# Design review: a nanobody against an Ottowia SMI1/KNR4 family protein

The target is an SMI1/KNR4 family protein from Ottowia.

Target sequence: MTSPTLQSLIERLNQAPFILPNEQVIWAPRRATPEAIAQVENALGQPIAGALREFLLLRGGGGLKSLPLSGIDPLHPLARNRGSILGDTLHWRAHGMPGRYIAIQRDAADQAPLCLDAQGGSEPPVIRWASGQAQPVASGFIDFYAASLEPVFRQAGI

Starting nanobody, numbered sequentially along the chain: QVQLVESGGGLVQAGGSLRLSCAASGRTDIINIVGWFRQAPGKERDIVAAIYWSDGRTYYADSVKGRFTISRDNAKNTVYLQMNSLKPEDTAVYYCNALALGSIFDEPEYSWGQGTQVTVSS

All structures and effects on binding described here are a model's predictions, plausible but not measured.

## Step 1: Leu101→Tyr

Leu101→Tyr, in the binder's CDR3, is predicted to weaken binding. The leucine only grazes target Asn14, and with tyrosine the nanobody cannot be placed confidently. The larger ring may be harder to accommodate, but there are no reliable contacts to show this. The starting design remains the current lead.

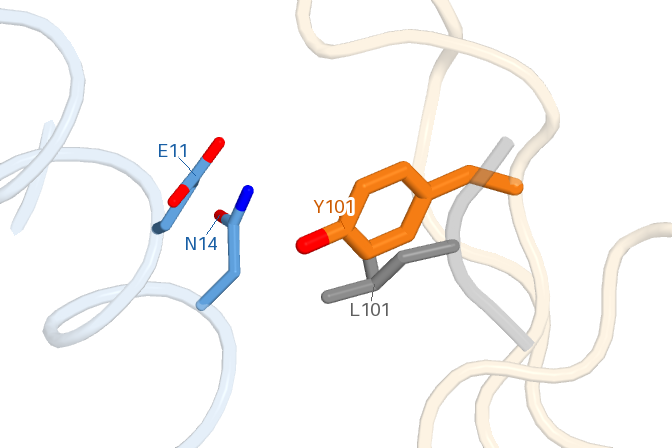
Leu101→Tyr near target Glu11 and Asn14, with the old side chain gray, the new one orange and target residues blue. In every panel, a dashed line is a polar contact in that particular model; the discussion ignores those that don't recur across predictions.

## Step 2: Tyr52→Phe, Ile104→Leu, Glu107→Ser

With Tyr52→Phe in CDR2 and Ile104→Leu and Glu107→Ser in CDR3, predicted affinity rises sharply. Phe52 sheds a hydroxyl but still rests against target Gln15 and Ile158. Leu104, like the isoleucine, lies against target Gln7 and Ile10 and makes a backbone hydrogen bond to target Arg59. Ser107 gives up a salt bridge to that arginine, and binder Tyr59 loses contact with target Ala156.

A less polar ring or a differently branched side chain may fit better, though no single replacement can be credited. All three enter the current lead.

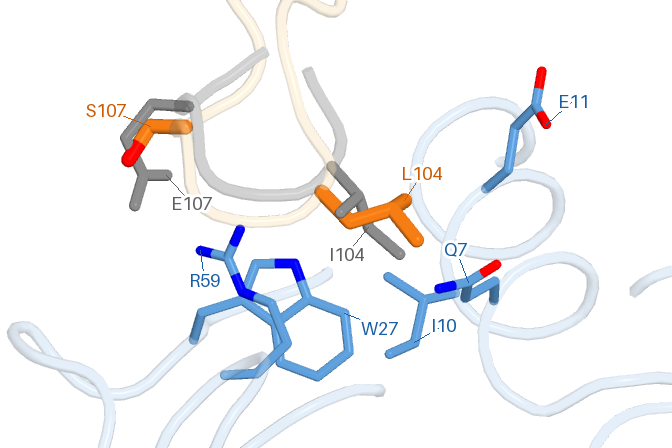
Ile104→Leu and Glu107→Ser with target Gln7, Ile10 and Arg59.

## Step 3: Asp29→Ser

The CDR1 replacement Asp29→Ser is predicted to be beneficial and is carried forward. It removes a negative charge, but neither residue touches the target consistently, so the contacts do not explain the gain.

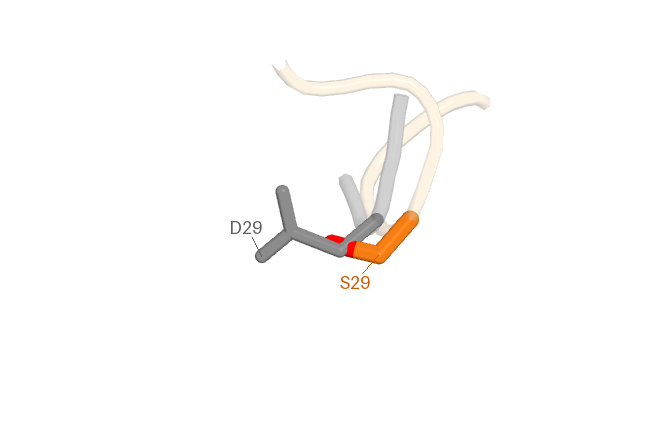
Asp29→Ser, with no target residue close enough to be drawn.

## Step 4: Ser54→Lys, Ala100→Ser, Phe105→Tyr

Combining Ser54→Lys in CDR2 with Ala100→Ser and Phe105→Tyr in CDR3 improves the modelled interface. Lys54 just reaches target Glu11, whereas the serine has no steady partner, and position 100 has none before or after. Tyr105 keeps the ring against target Arg31 and Leu58.

A positive charge near the glutamate could help, as could a more polar ring beside the arginine, but the effects are not separated. All three join the current lead.

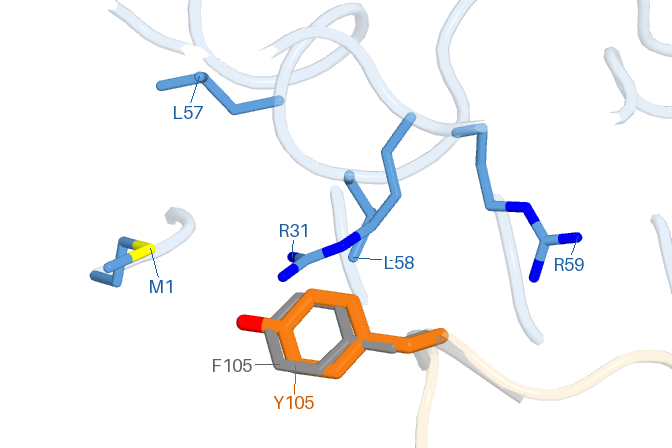
Phe105→Tyr beside target Arg31, Leu58 and Arg59.

## Step 5: Phe52→Tyr, Asp106→Glu, Ser107→Asp

The variant carrying Phe52→Tyr, Asp106→Glu and Ser107→Asp scores below the current lead and is dropped. Tyr52 keeps the contacts with target Gln15 and Ile158, and Glu106 keeps the backbone hydrogen bond to target Arg59. Asp107 turns a marginal contact with that arginine into a salt bridge, which is not enough to carry the combination. The restored hydroxyl may be unwelcome near the target's hydrophobic Ile158, though the contacts reveal no loss.

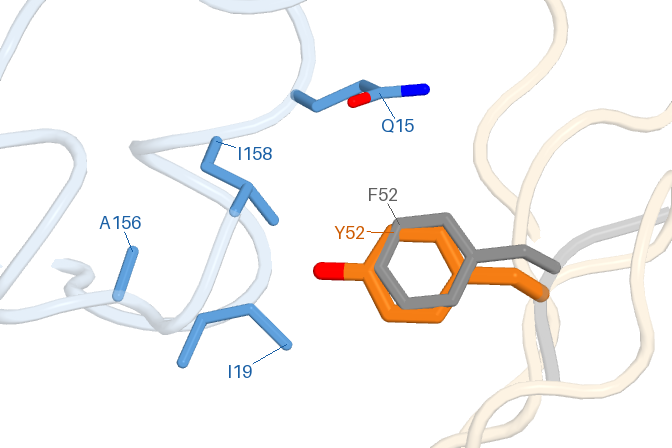
Phe52→Tyr with target Gln15, Ile19 and Ile158.

## Step 6: Ala50→Leu, Arg57→Tyr, Tyr105→Trp

Ala50→Leu and Arg57→Tyr in CDR2, together with Tyr105→Trp, make predicted affinity fall steeply. In the current lead, Ala50 brushes target Phe18 and Ile19, Arg57 brushes target Gly157 and Ile158, and Tyr105 leans on target Arg31 and Leu58. The variant has no dependable bound arrangement and is discarded. Crowding by the bulkier side chains is plausible but cannot be traced to one position.

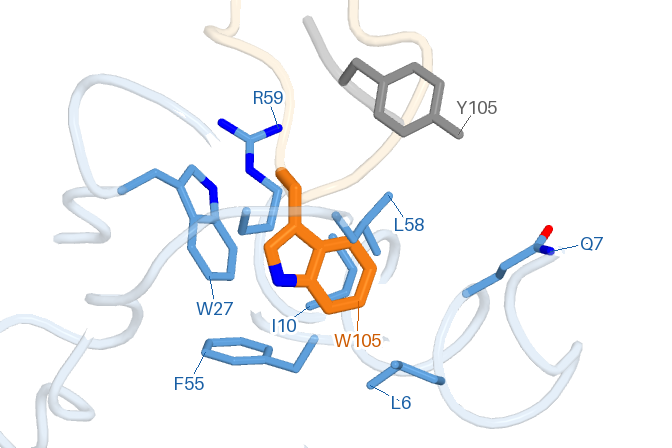
Tyr105→Trp laid onto the earlier design's pose, near target Ile10, Trp27 and Leu58.

## Step 7: Tyr59→Asn

In the binder's CDR2, Tyr59→Asn is predicted to be neutral. The ring's packing against target Ile19 gives way to a hydrogen bond with the backbone of target Ala156, and the two interactions seem to be of similar value. The current lead keeps tyrosine.

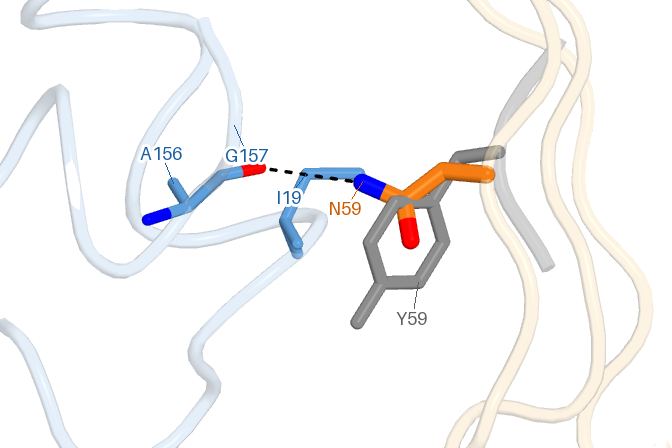
Tyr59→Asn beside target Ile19, Ala156 and Gly157.

## Step 8: Phe52→Tyr, Lys54→Ser, Leu104→Ile

Phe52→Tyr, Lys54→Ser and Leu104→Ile restore three starting residues and are predicted to weaken binding greatly. Tyr52 holds target Gln15 but loses Ile158, and Ser54 no longer reaches target Glu11. Ile104 loses target Ile10 while keeping Gln7, Leu58 and the backbone bond to Arg59. Thinner contact at several points may add up to the loss, so the current lead stands.

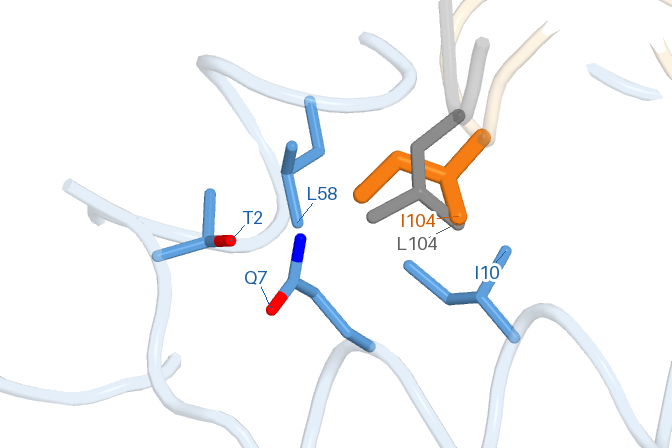
Leu104→Ile with target Gln7, Ile10 and Leu58.

## Step 9: Arg57→Val

On its own, binder Arg57→Val scores far below the current lead and is not kept. Arginine lightly touches Gly157 and Ile158 at the end of the target chain, while valine makes no lasting contact. Elsewhere, binder Leu104 loses target Ile10. A short, branched, nonpolar side chain probably lacks the reach or polarity that suits this spot, although the penalty is larger than such light contacts suggest.

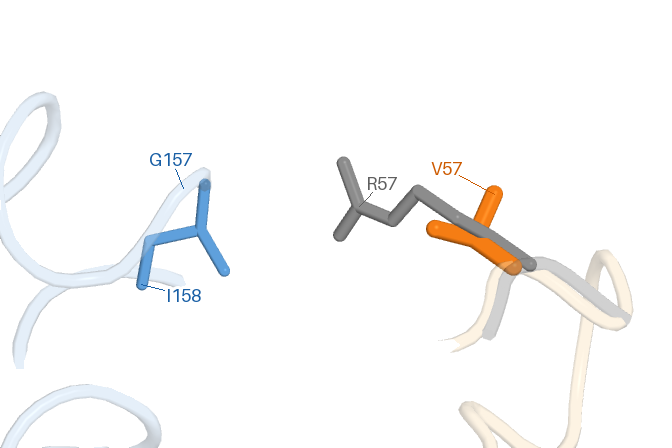
Arg57→Val near target Gly157 and Ile158.

## Step 10: Leu104→Pro

Leu104→Pro leaves predicted affinity about level. Proline loses target Ile10 but preserves the contacts with target Gln7 and Leu58 and the backbone bond to target Arg59. Binder Arg57 also gains a hydrogen bond to the backbone of target Gly157. Either that bond compensates, or the lost contact matters little by itself. Leucine stays in the current lead.

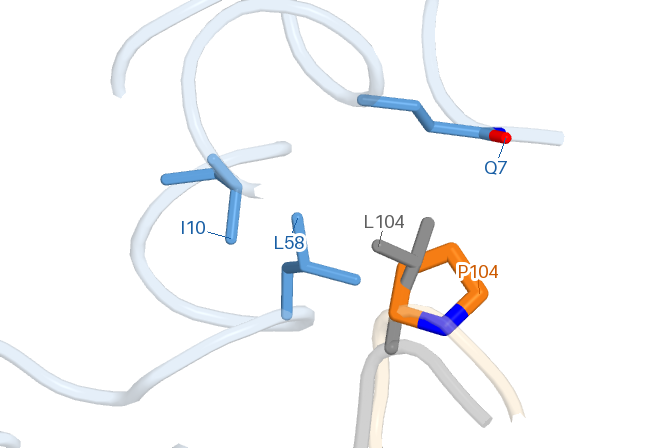
Leu104→Pro with target Gln7, Ile10 and Leu58.

## Step 11: Arg57→His

With binder Arg57→His, the design scores about the same as the current lead, which retains arginine. Histidine maintains the light touch on target Gly157 and Ile158. Set beside the valine result, this suggests that reaching the target's chain end with a polar group matters more than having arginine specifically.

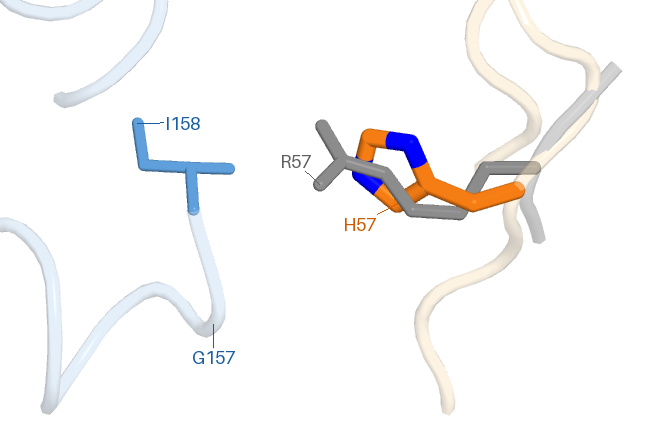
Arg57→His near target Gly157 and Ile158.

## Step 12: Asn32→Gln, Tyr59→Gln, Tyr105→Asn

When the binder takes Asn32→Gln, Tyr59→Gln and Tyr105→Asn, the modelled interface deteriorates markedly. In CDR1, Asn32 hydrogen-bonds to target Glu11 and Gln15, which the longer glutamine merely skims. Gln59 trades target Ile19 for hydrogen bonds to the target backbone at Ala156 and Gly157. Asn105 still meets target Arg31 and Leu58, and binder Leu104 gains contact with target Glu11.

A similar trade at position 59 is neutral in step 7, so the lost bonds at 32 and the missing ring at 105 are likelier causes. None of the replacements is kept.

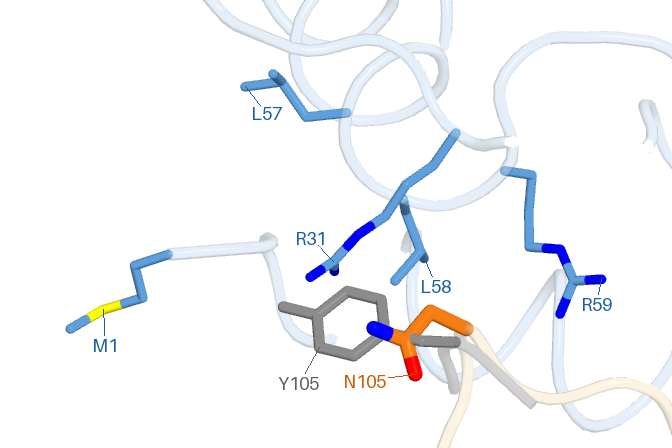
Tyr105→Asn beside target Arg31, Leu58 and Arg59.

## Step 13: Phe52→Tyr, Arg57→Phe, Asp106→Ser

Together, Phe52→Tyr, Arg57→Phe and Asp106→Ser are predicted to be strongly deleterious. In the current lead, Phe52 and Arg57 both approach target Ile158, and Asp106 makes a backbone bond to target Arg59. The variant's placement is too uncertain to show what becomes of these contacts, and it is set aside. As in step 6, a large ring at binder position 57 is a suspect but is not tested alone.

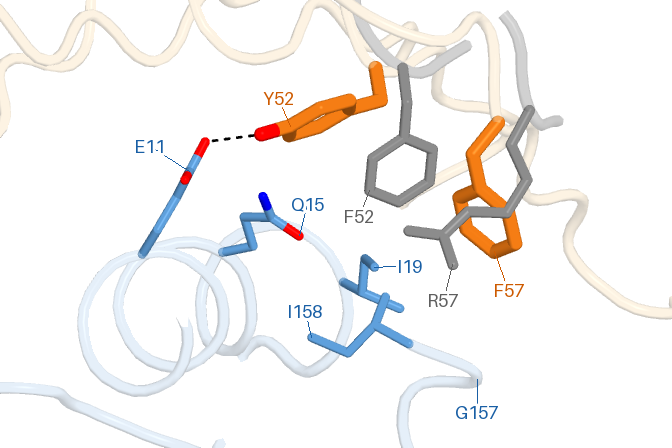
Phe52→Tyr and Arg57→Phe with target Gln15, Gly157 and Ile158.

## Step 14: Asn32→Arg, Val34→Met, Tyr59→Phe

After Asn32→Arg and Val34→Met in CDR1 and Tyr59→Phe in CDR2, predicted affinity falls sharply. Arg32 forfeits the hydrogen bonds to target Glu11 and Gln15, and binder Phe52 and Leu99 also lose their packing against that glutamine. Met34 grazes target Phe18 as valine does, and Phe59 keeps target Ile19. The losses cluster around target Gln15, which again suggests that binder position 32 suits a short amide. The current lead is unchanged.

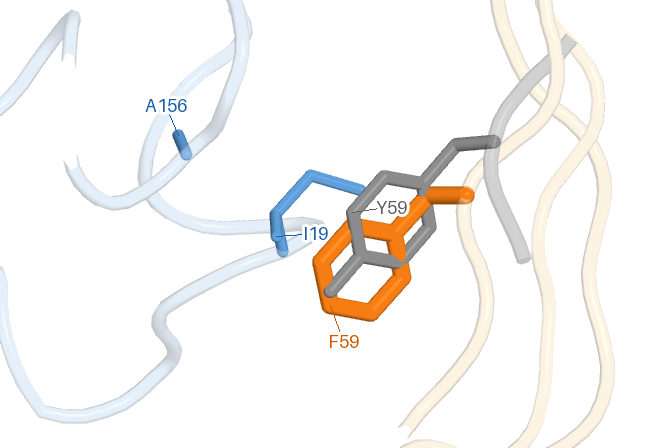
Tyr59→Phe beside target Ile19 and Ala156.

## Step 15: Lys54→Arg, Leu101→Tyr, Leu104→Ile

The combination of Lys54→Arg, Leu101→Tyr and Leu104→Ile is predicted to weaken binding and is not adopted. Arg54 turns a light contact with target Glu11 into a salt bridge. Tyr101 sits against target Asn14, as leucine does in the current lead, and Ile104 keeps the same partners as Leu104. The contacts do not explain the decline, though step 1 makes Tyr101 a likely contributor.

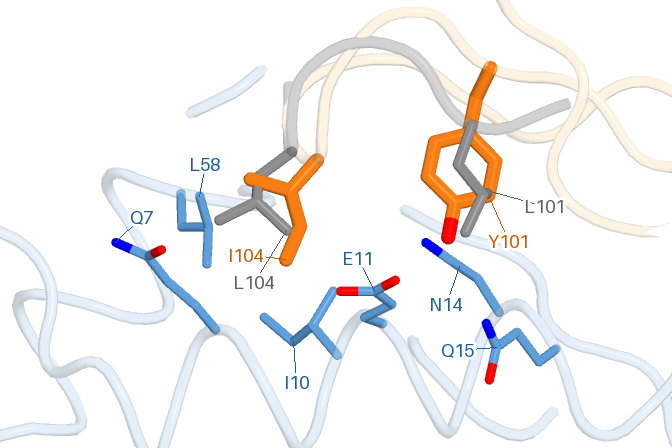
Leu104→Ile and Leu101→Tyr with target Gln7, Ile10, Asn14 and Leu58.

## The final design and what the target wants

The best design is the lead from step 4, which scores far above the start and has a confidently predicted interface. It carries Asp29→Ser, Tyr52→Phe, Ser54→Lys, Ala100→Ser, Ile104→Leu, Phe105→Tyr and Glu107→Ser.

Final sequence: QVQLVESGGGLVQAGGSLRLSCAASGRTSIINIVGWFRQAPGKERDIVAAIFWKDGRTYYADSVKGRFTISRDNAKNTVYLQMNSLKPEDTAVYYCNALSLGSLYDSPEYSWGQGTQVTVSS

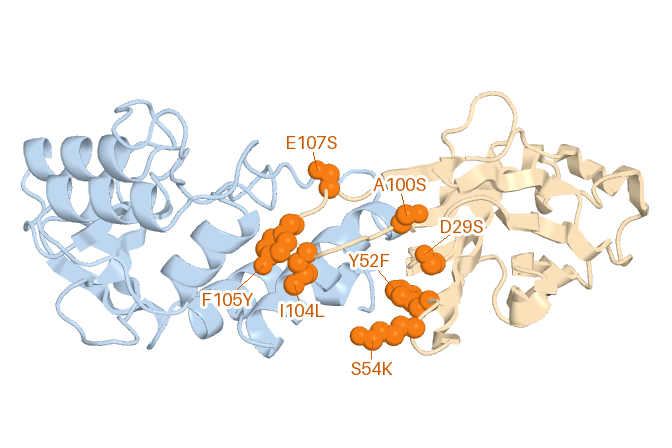
The final complex, with the target pale blue, the binder pale orange and side chains that differ from the start as orange spheres.

The predictions favor a largely hydrophobic cover over the target's helical Phe18, supplied by binder Ile33, Phe37, Ile47, Asn97, Leu99 and Tyr110, none of which is varied here. Beside it, they favor a short amide at binder position 32 to bond with target Glu11 and Gln15, and phenylalanine at 52 to span target Gln15 and Ile158. In CDR3, they favor leucine over tyrosine at 101 by target Asn14, leucine or proline at 104 against target Gln7 and Leu58, and a single aromatic ring at 105 against target Arg31 and Leu58. Binder positions 104 and 106 hold target Arg59 through backbone hydrogen bonds. The preferences at 32, 52 and 105 rest only on combined replacements.

Near the target's chain end, the predictions accept arginine or histidine at binder position 57 and tyrosine or asparagine at 59. They disfavor valine at 57, along with combinations that lengthen residue 32 or add bulk at 50, 57 and 105. They also give little reason to chase salt bridges to target Glu11 or Arg59, since both variants that gain one score below the lead.